Q: The target is a response regulator receiver protein from Cytophagales, possibly just one domain of it: MADDTRSIWLVDDDEDDLHLIQAAFFRAAPDLAIKALQDGDEVLAQLLSSPELPSLIMLDLNMTRTGGFQVLEAVRSDERYRQLPIVVLTTSTNPADQSRSKSLGASDFYSKPDHFDALTQLCKQLVRHWLSKQVD

The starting nanobody, numbered sequentially along its chain, is: QVQLVESGGGLVQPGGSLRLSCAASRSISGAIMTGWYRQAPGKERESVASHLLRGLIDYADSVKGRFTISRDNAKNTVYLQMNSLKPEDTAVYYCTTLLPGSVRPSWGQGTQVTVSS

Predicted starting complex, target first:
Amino acid sequence: MADDTRSIWLVDDDEDDLHLIQAAFFRAAPDLAIKALQDGDEVLAQLLSSPELPSLIMLDLNMTRTGGFQVLEAVRSDERYRQLPIVVLTTSTNPADQSRSKSLGASDFYSKPDHFDALTQLCKQLVRHWLSKQVD
Amino acid sequence: QVQLVESGGGLVQPGGSLRLSCAASRSISGAIMTGWYRQAPGKERESVASHLLRGLIDYADSVKGRFTISRDNAKNTVYLQMNSLKPEDTAVYYCTTLLPGSVRPSWGQGTQVTVSS
């Protein structure tokens, strides 16, 4: 099996959600590397210490220690990460959260689907859009 | 690191049945996902059937009602019962598992299933 050099970071303090999202991305792109972070406080430190950037960060908003808005703000305040794709995936359906996420620099916003098939379809869409391989 | 070894593949007529087995070198009962993928020549690898956390089972639409995934945790083994096989089921079948904390799943070497008259 060939290893895929692309990676996704998942940031969510709910272990069950992290694991289901990991499984959905695995189904969508079985060779993809997935790094799971349960603490929003660690995101910037992990970016600064990593030799390569992830291709995509999936970010939950409702985390107990450091919320997703704070993470967005912190990451986007560093010029090195201005272009880094950050997609919000959260239980919130509030339009105000979507608007605030965009104003803080989120690349896109989705509410967590309520069943695995829908989550898998979303992950396929995200892989196609953000991690598509160069064909030509 | 976990080692996975598939067995039970072979040549079978359309409408026939096969049972695949995947033996793991250690416990996989806590895995995020354990299951089966397949790859036909010239095609992308695709999900067939998987055990997820909390007893959830996921099947590809093309195999629903024909294939059944099961496991024996005491033997660290996962099975795929394949009934009503069709020529389009011809592929190499891979066992895979994603353990908590892993950035990538573990894969077996695969077992060939050929459905042909």

A: Every structure here is computed, and each effect on binding reflects a prediction of the interface rather than a measurement.

Q: The first mutant changes Val103 to Pro and Arg104 to His in CDR3. Val103 packs against the target's Ile34 and shares a backbone hydrogen bond with it; Arg104 touches Ala33 and hydrogen-bonds to the Asp4 backbone. What happens?

A: It is predicted to bind worse, so the starting sequence remains the working design. Pro103 keeps the backbone bond but loses the packing, and His104 touches only Ala33. Either loss could loosen the hold on this target strand.

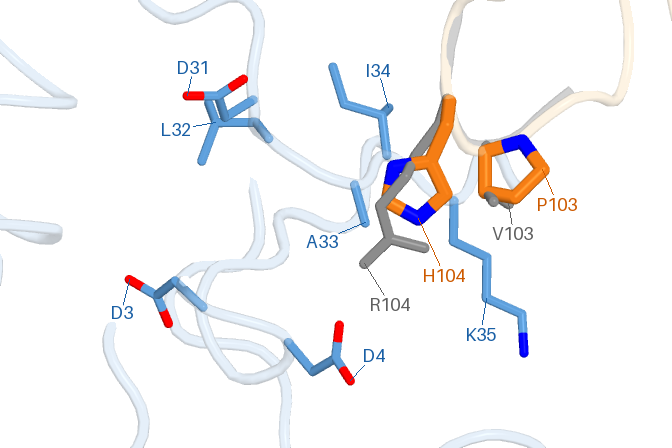
Val103 to Pro and Arg104 to His near the target's Asp4, Ala33 and Ile34, with old side chains gray, new ones orange and target residues blue. Only one of the repeated predictions is pictured each time, with dashes for its possible hydrogen bonds; a bond that most other predictions lack is treated as absent in the text.

Q: What about Leu53 to Asn in CDR2 with Pro105 to Gly in CDR3? The leucine rests on the target's His19, the proline on Phe26.

A: Predicted binding is stronger, and this becomes the working design. Asn53 lies against Leu20, while Gly105 hardly reaches Phe26. The binder's Ile32 gains contact with the target's Gln22, and Val103 with Lys35. Glycine's flexibility may let CDR3 settle, though either mutation could be responsible.

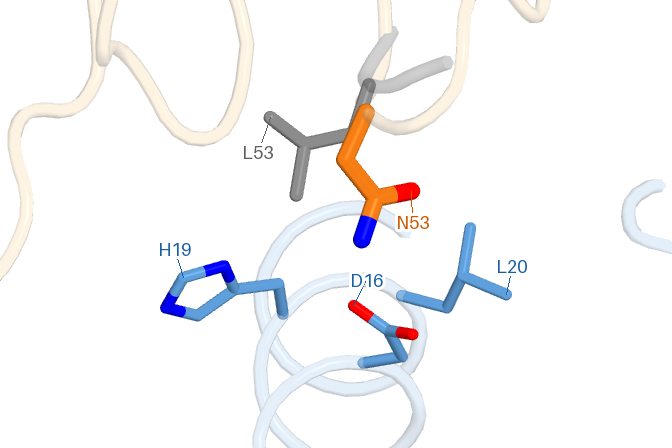
Leu53 to Asn beside the target's Asp16, His19 and Leu20.

Q: Next come Leu52 to Val and Arg104 to Lys. Leu52, in CDR2, packs on the target's Phe116; Arg104 touches Ala33 and now bonds to the backbones of Asp4 and Asp31.

A: The pair is predicted to be neutral and is not kept. Val52 still meets Phe116. Lys104 drops the Asp31 bond but retains its other contacts and adds the target's Leu32. Both replacements probably preserve enough of the original chemistry.

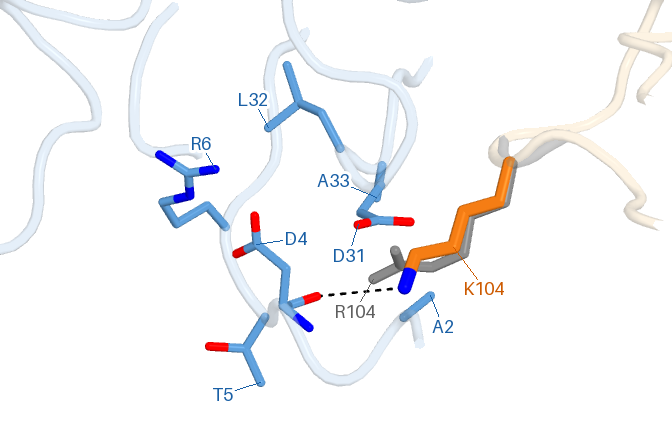
Arg104 to Lys among the target's Asp4, Asp31, Leu32 and Ala33.

Q: And Val103 to Ile with Arg104 to Trp? The valine lies along the target's Ile34 and Lys35, and the arginine bonds to Asp4 and Asp31.

A: These are expected to reduce affinity and are dropped. Ile103 keeps only its backbone bond to Ile34. Trp104 covers the target's Asp31, Leu32 and Ala33 without arginine's hydrogen bonds. The added bulk may fit poorly along the strand.

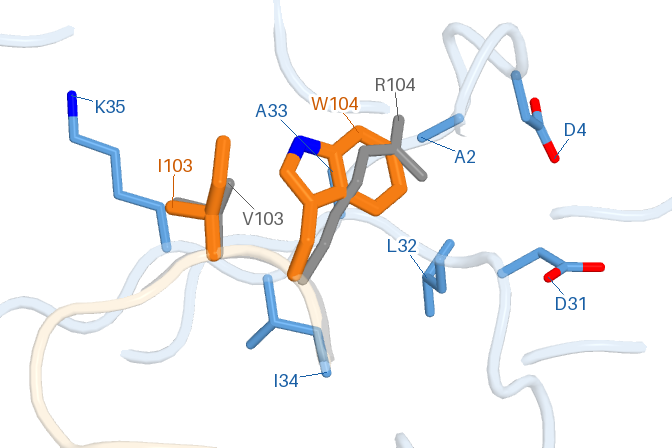
Val103 to Ile and Arg104 to Trp along the target's Asp31 through Lys35.

Q: Suppose Met33 changes to Trp in CDR1 and Arg54 to Tyr in CDR2. Met33 contacts the target's Phe26, and Arg54 forms a salt bridge with Asp16.

A: Predicted binding is about the same, so the working design stands. Trp33 spreads over Ala23, Phe26 and Arg27, and the binder's Tyr37 gains hydrogen bonds to the target backbone. Tyr54 touches Asp16 without a charge pairing. Gains and losses may cancel.

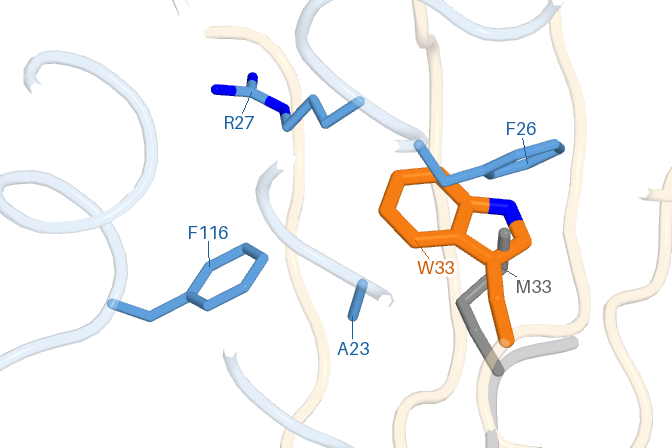
Met33 to Trp near the target's Ala23, Phe26 and Arg27.

Q: How do Leu52 to Ile and Asn53 to Thr fare? The old residues sit against the target's Phe116 and Leu20, respectively.

A: This mutant is predicted to bind more tightly and takes over as the working design. Ile52 stays on Phe116, and Thr53 touches both His19 and Leu20. The binder's Pro100 reaches His19, while Arg54 trades its salt bridge for contact with Leu20. Threonine's methyl group plausibly suits this partly nonpolar helix face, although its effect is not separated from isoleucine's.

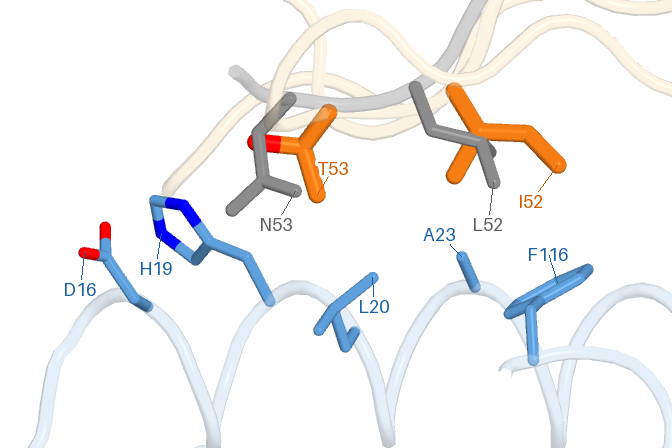
Leu52 to Ile and Asn53 to Thr near the target's His19, Leu20 and Phe116.

Q: Now Thr53 to Ser, with Pro100 to Leu in CDR3. Both old residues touch the target's His19, and the threonine also meets Leu20.

A: The combination is predicted to be deleterious and is set aside. Leu100 maintains its contact, but Ser53 leaves Leu20 and only grazes His19. The missing methyl is a likely cause, though losing proline's rigidity could also matter. Arg54 regains its salt bridge, apparently without compensating.

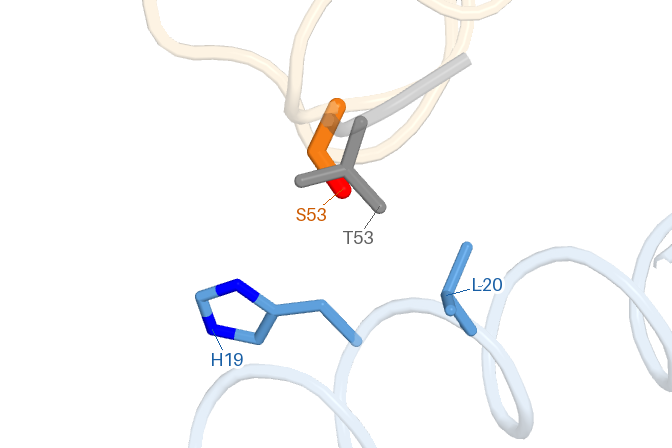
Thr53 to Ser beside the target's His19 and Leu20.

Q: What of Thr53 to Ile and Val103 to Met? Thr53 spans the target's His19 and Leu20, and Val103 lies on Ile34 and Lys35.

A: No real change in affinity is expected, and neither is adopted. Ile53 makes the same contacts, suggesting that threonine's hydroxyl is dispensable. Met103 preserves the backbone bond and packing and adds the target's Ala33, perhaps because an unbranched chain adapts easily to the strand.

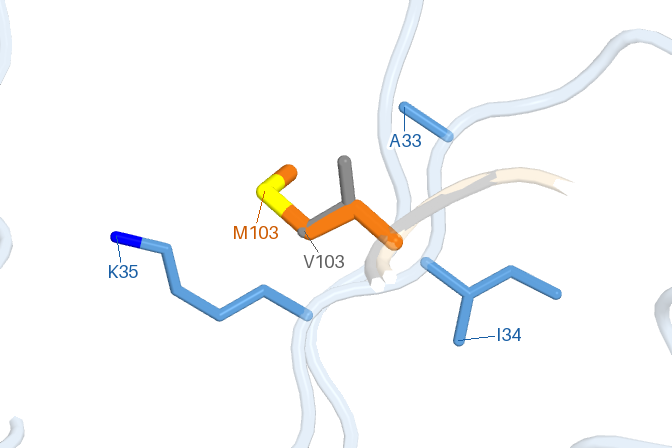
Val103 to Met against the target's Ala33, Ile34 and Lys35.

Q: Another mutant pairs Ile32 to Phe in CDR1 with Gly105 to Asn. Ile32 nestles against the target's His19, Gln22 and Ala23, while Gly105 only brushes Phe26.

A: It is predicted to bind far more weakly and is discarded. Phe32 retains only His19. Asn105 contacts Phe26, but the binder's Leu98 loses Phe26, Pro100 loses His19 and Val103 loses Lys35. Extra bulk at either site may push CDR3 out of place.

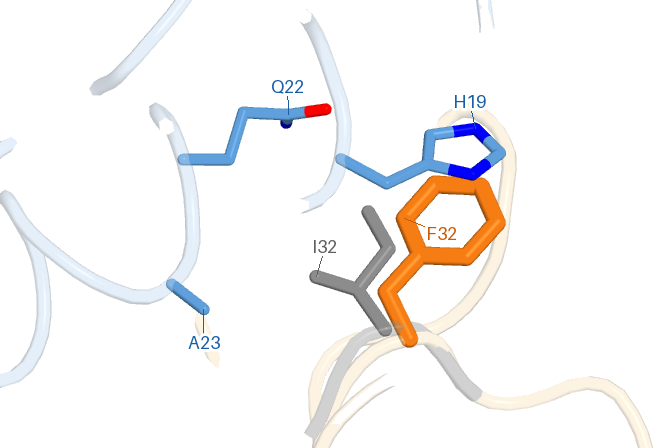
Ile32 to Phe by the target's His19, Gln22 and Ala23.

Q: And Arg54 to Met with Gly105 to Tyr? The arginine lies on the target's Asp16 and Leu20, and the glycine at the edge of Phe26.

A: Predicted binding is weaker, so neither carries forward. Met54 keeps both contacts. Tyr105 reaches Phe26 and Pro30, yet the binder's Met33, Tyr37 and Thr96 all lose Phe26. The new ring seems to displace the residues that surrounded it.

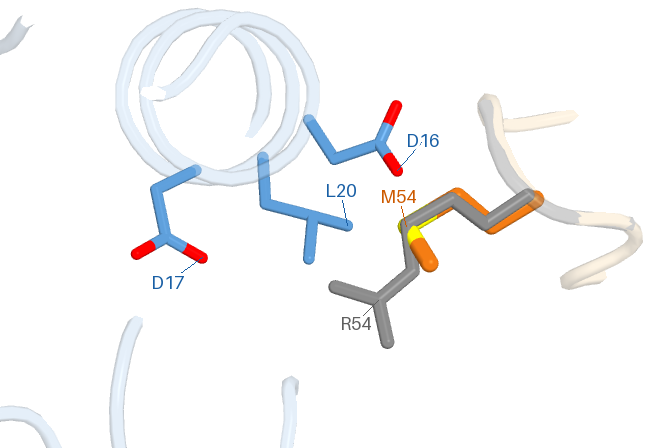
Arg54 to Met near the target's Asp16, Asp17 and Leu20.

Q: What happens with Ile32 to Asn and Arg54 to Tyr? Ile32 covers the target's His19, Gln22 and Ala23; Arg54 touches Asp16 and Leu20.

A: The mutant is predicted to bind worse and is not retained. Asn32 hydrogen-bonds to Gln22 and Tyr54 to Asp16, but Asn32 leaves Ala23, and the binder's Tyr37 and Pro100 lose Phe26 and His19, respectively. The new polar bonds probably cannot replace that nonpolar fit.

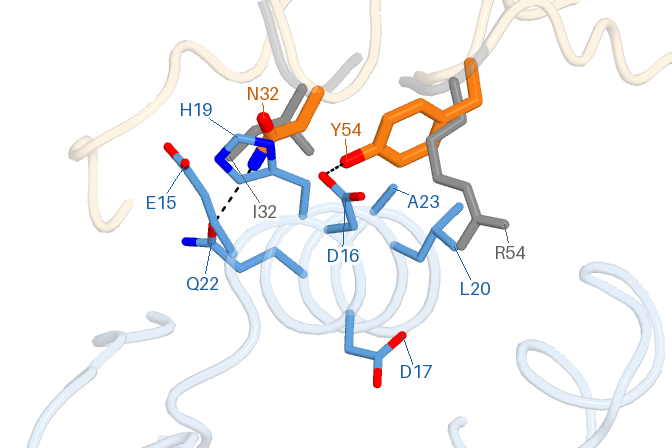
Ile32 to Asn and Arg54 to Tyr near the target's Asp16, His19, Leu20 and Gln22.

Q: Consider Leu56 to Ile in CDR2 with Arg104 to Tyr. Leu56 packs on the target's Phe116, and Arg104 bonds to the Asp4 and Asp31 backbones.

A: The predicted effect is neutral, leaving the working design unchanged. Ile56 holds Phe116. Tyr104 rests on the target's Leu32 and Ala33 without hydrogen bonds, and Val103 shifts its packing from Ile34 and Lys35 to Ala33. Arginine's bonds thus appear replaceable, and the contacts do not fully explain why the earlier changes at 103 and 104 fare worse.

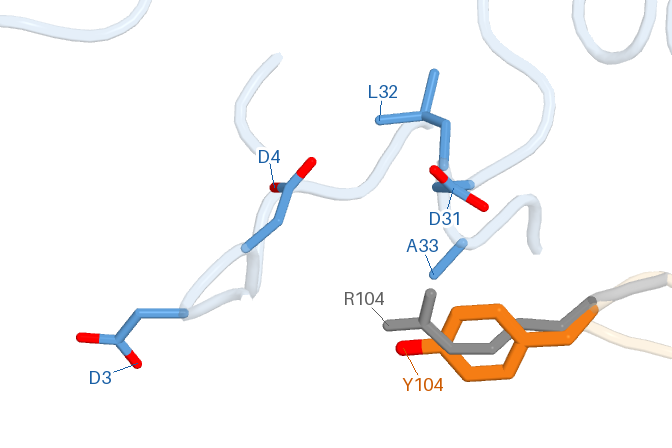
Arg104 to Tyr near the target's Asp4, Asp31, Leu32 and Ala33.

Q: How about Ile32 to Thr with Leu98 to Tyr in CDR3? Both old residues touch the target's Gln22; Ile32 also meets His19 and Ala23, and Leu98 meets Phe26.

A: Together they are expected to reduce affinity and are left out. Thr32 touches only His19. Tyr98 keeps Phe26 and reaches the target's Ile34, bonding to its backbone. Neither covers Gln22 any longer, which may outweigh the new bond.

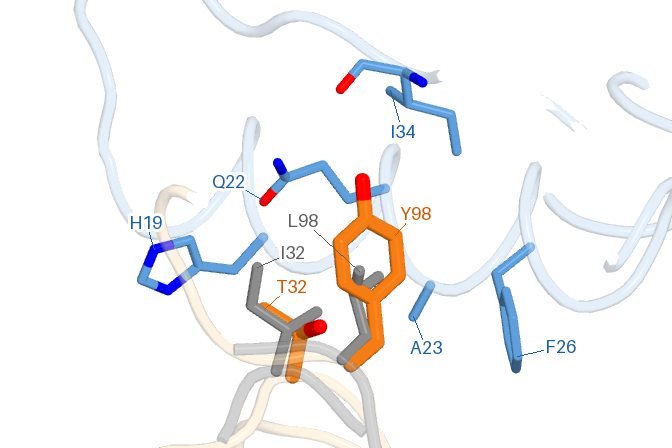
Ile32 to Thr and Leu98 to Tyr among the target's His19, Gln22, Phe26 and Ile34.

Q: And if Ile32 to Thr accompanies Ser102 to Asp in CDR3? Ile32 has the same helix contacts, while Ser102 skims the target's Gln22 and Ile34.

A: This is predicted to bind more weakly, so the working design stays. Thr32 keeps His19 and Ala23 but loses Gln22, to which Asp102 bonds through its backbone. Arg54 swaps Leu20 for the Asp16 salt bridge, and Pro100 leaves His19. Threonine may be too small and polar here, though the added charge could contribute.

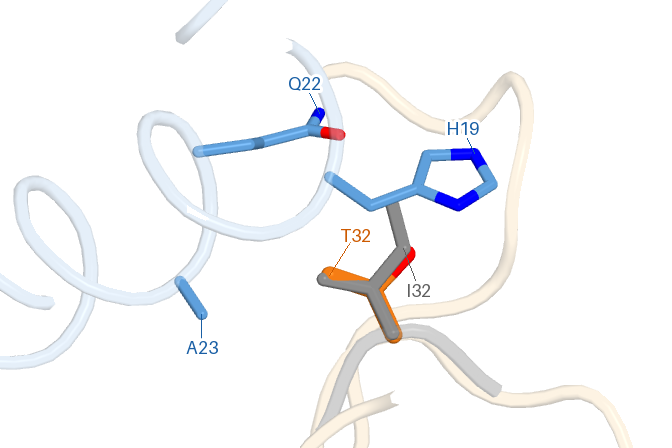
Ile32 to Thr beside the target's His19, Gln22 and Ala23.

Q: What about Arg54 to Ile and Leu98 to Gln? Arg54 lies against the target's Asp16 and Leu20, and Leu98 against Gln22 and Phe26.

A: The pair is predicted to be deleterious and is not taken up. Ile54 reaches only Leu20, and Gln98 scarcely touches either of leucine's partners. A polar amide is probably a poor substitute beside Phe26, and the shorter isoleucine may add to the loss.

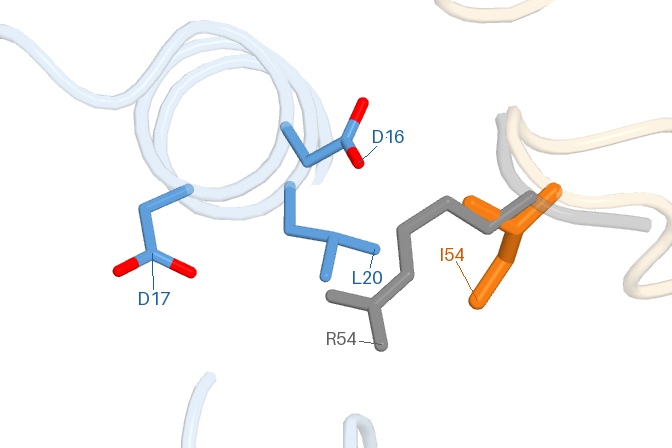
Arg54 to Ile near the target's Asp16, Asp17 and Leu20.

Q: Which design comes out best overall?

A: The one carrying Leu52 to Ile, Leu53 to Thr and Pro105 to Gly. It has a confidently modelled interface and is predicted to bind better than the start: QVQLVESGGGLVQPGGSLRLSCAASRSISGAIMTGWYRQAPGKERESVASHITRGLIDYADSVKGRFTISRDNAKNTVYLQMNSLKPEDTAVYYCTTLLPGSVRGSWGQGTQVTVSS

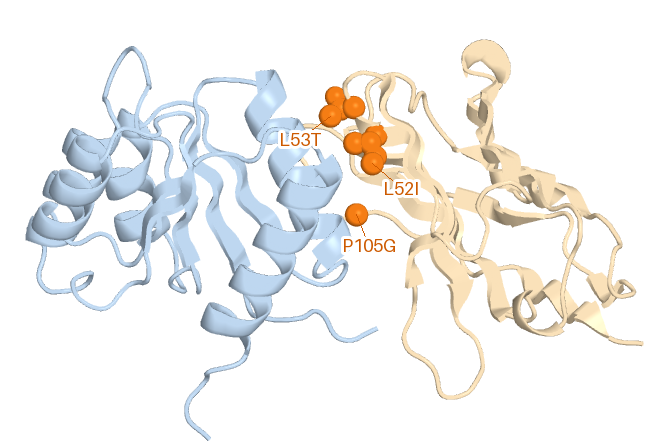
The final complex, with the target pale blue, the binder pale orange and side chains that differ from the start as orange spheres.

Q: What does this target want from a binder?

A: The predictions favor close, largely nonpolar packing along the target helix from His19 to Arg27, though paired mutations leave individual roles inferred. That means isoleucine at binder position 32, threonine or isoleucine at 53, leucine at 98, and glycine at 105, leaving room for Met33, Tyr37, Thr96 and Trp107 around the target's Phe26.

Aliphatic side chains at 52 and 56 suit the target's Phe116. Valine or methionine at 103 fits the strand at Ile34, with its backbone bond intact, and 104 accepts arginine, lysine or tyrosine. The binder's Asp58 pairs with Arg27 in the starting and final designs, whereas the salt bridge to Asp16 appears optional.

The predictions argue against bulk at 105, aromatic or polar replacements at 32, serine at 53, and giving up helix packing for an extra hydrogen bond.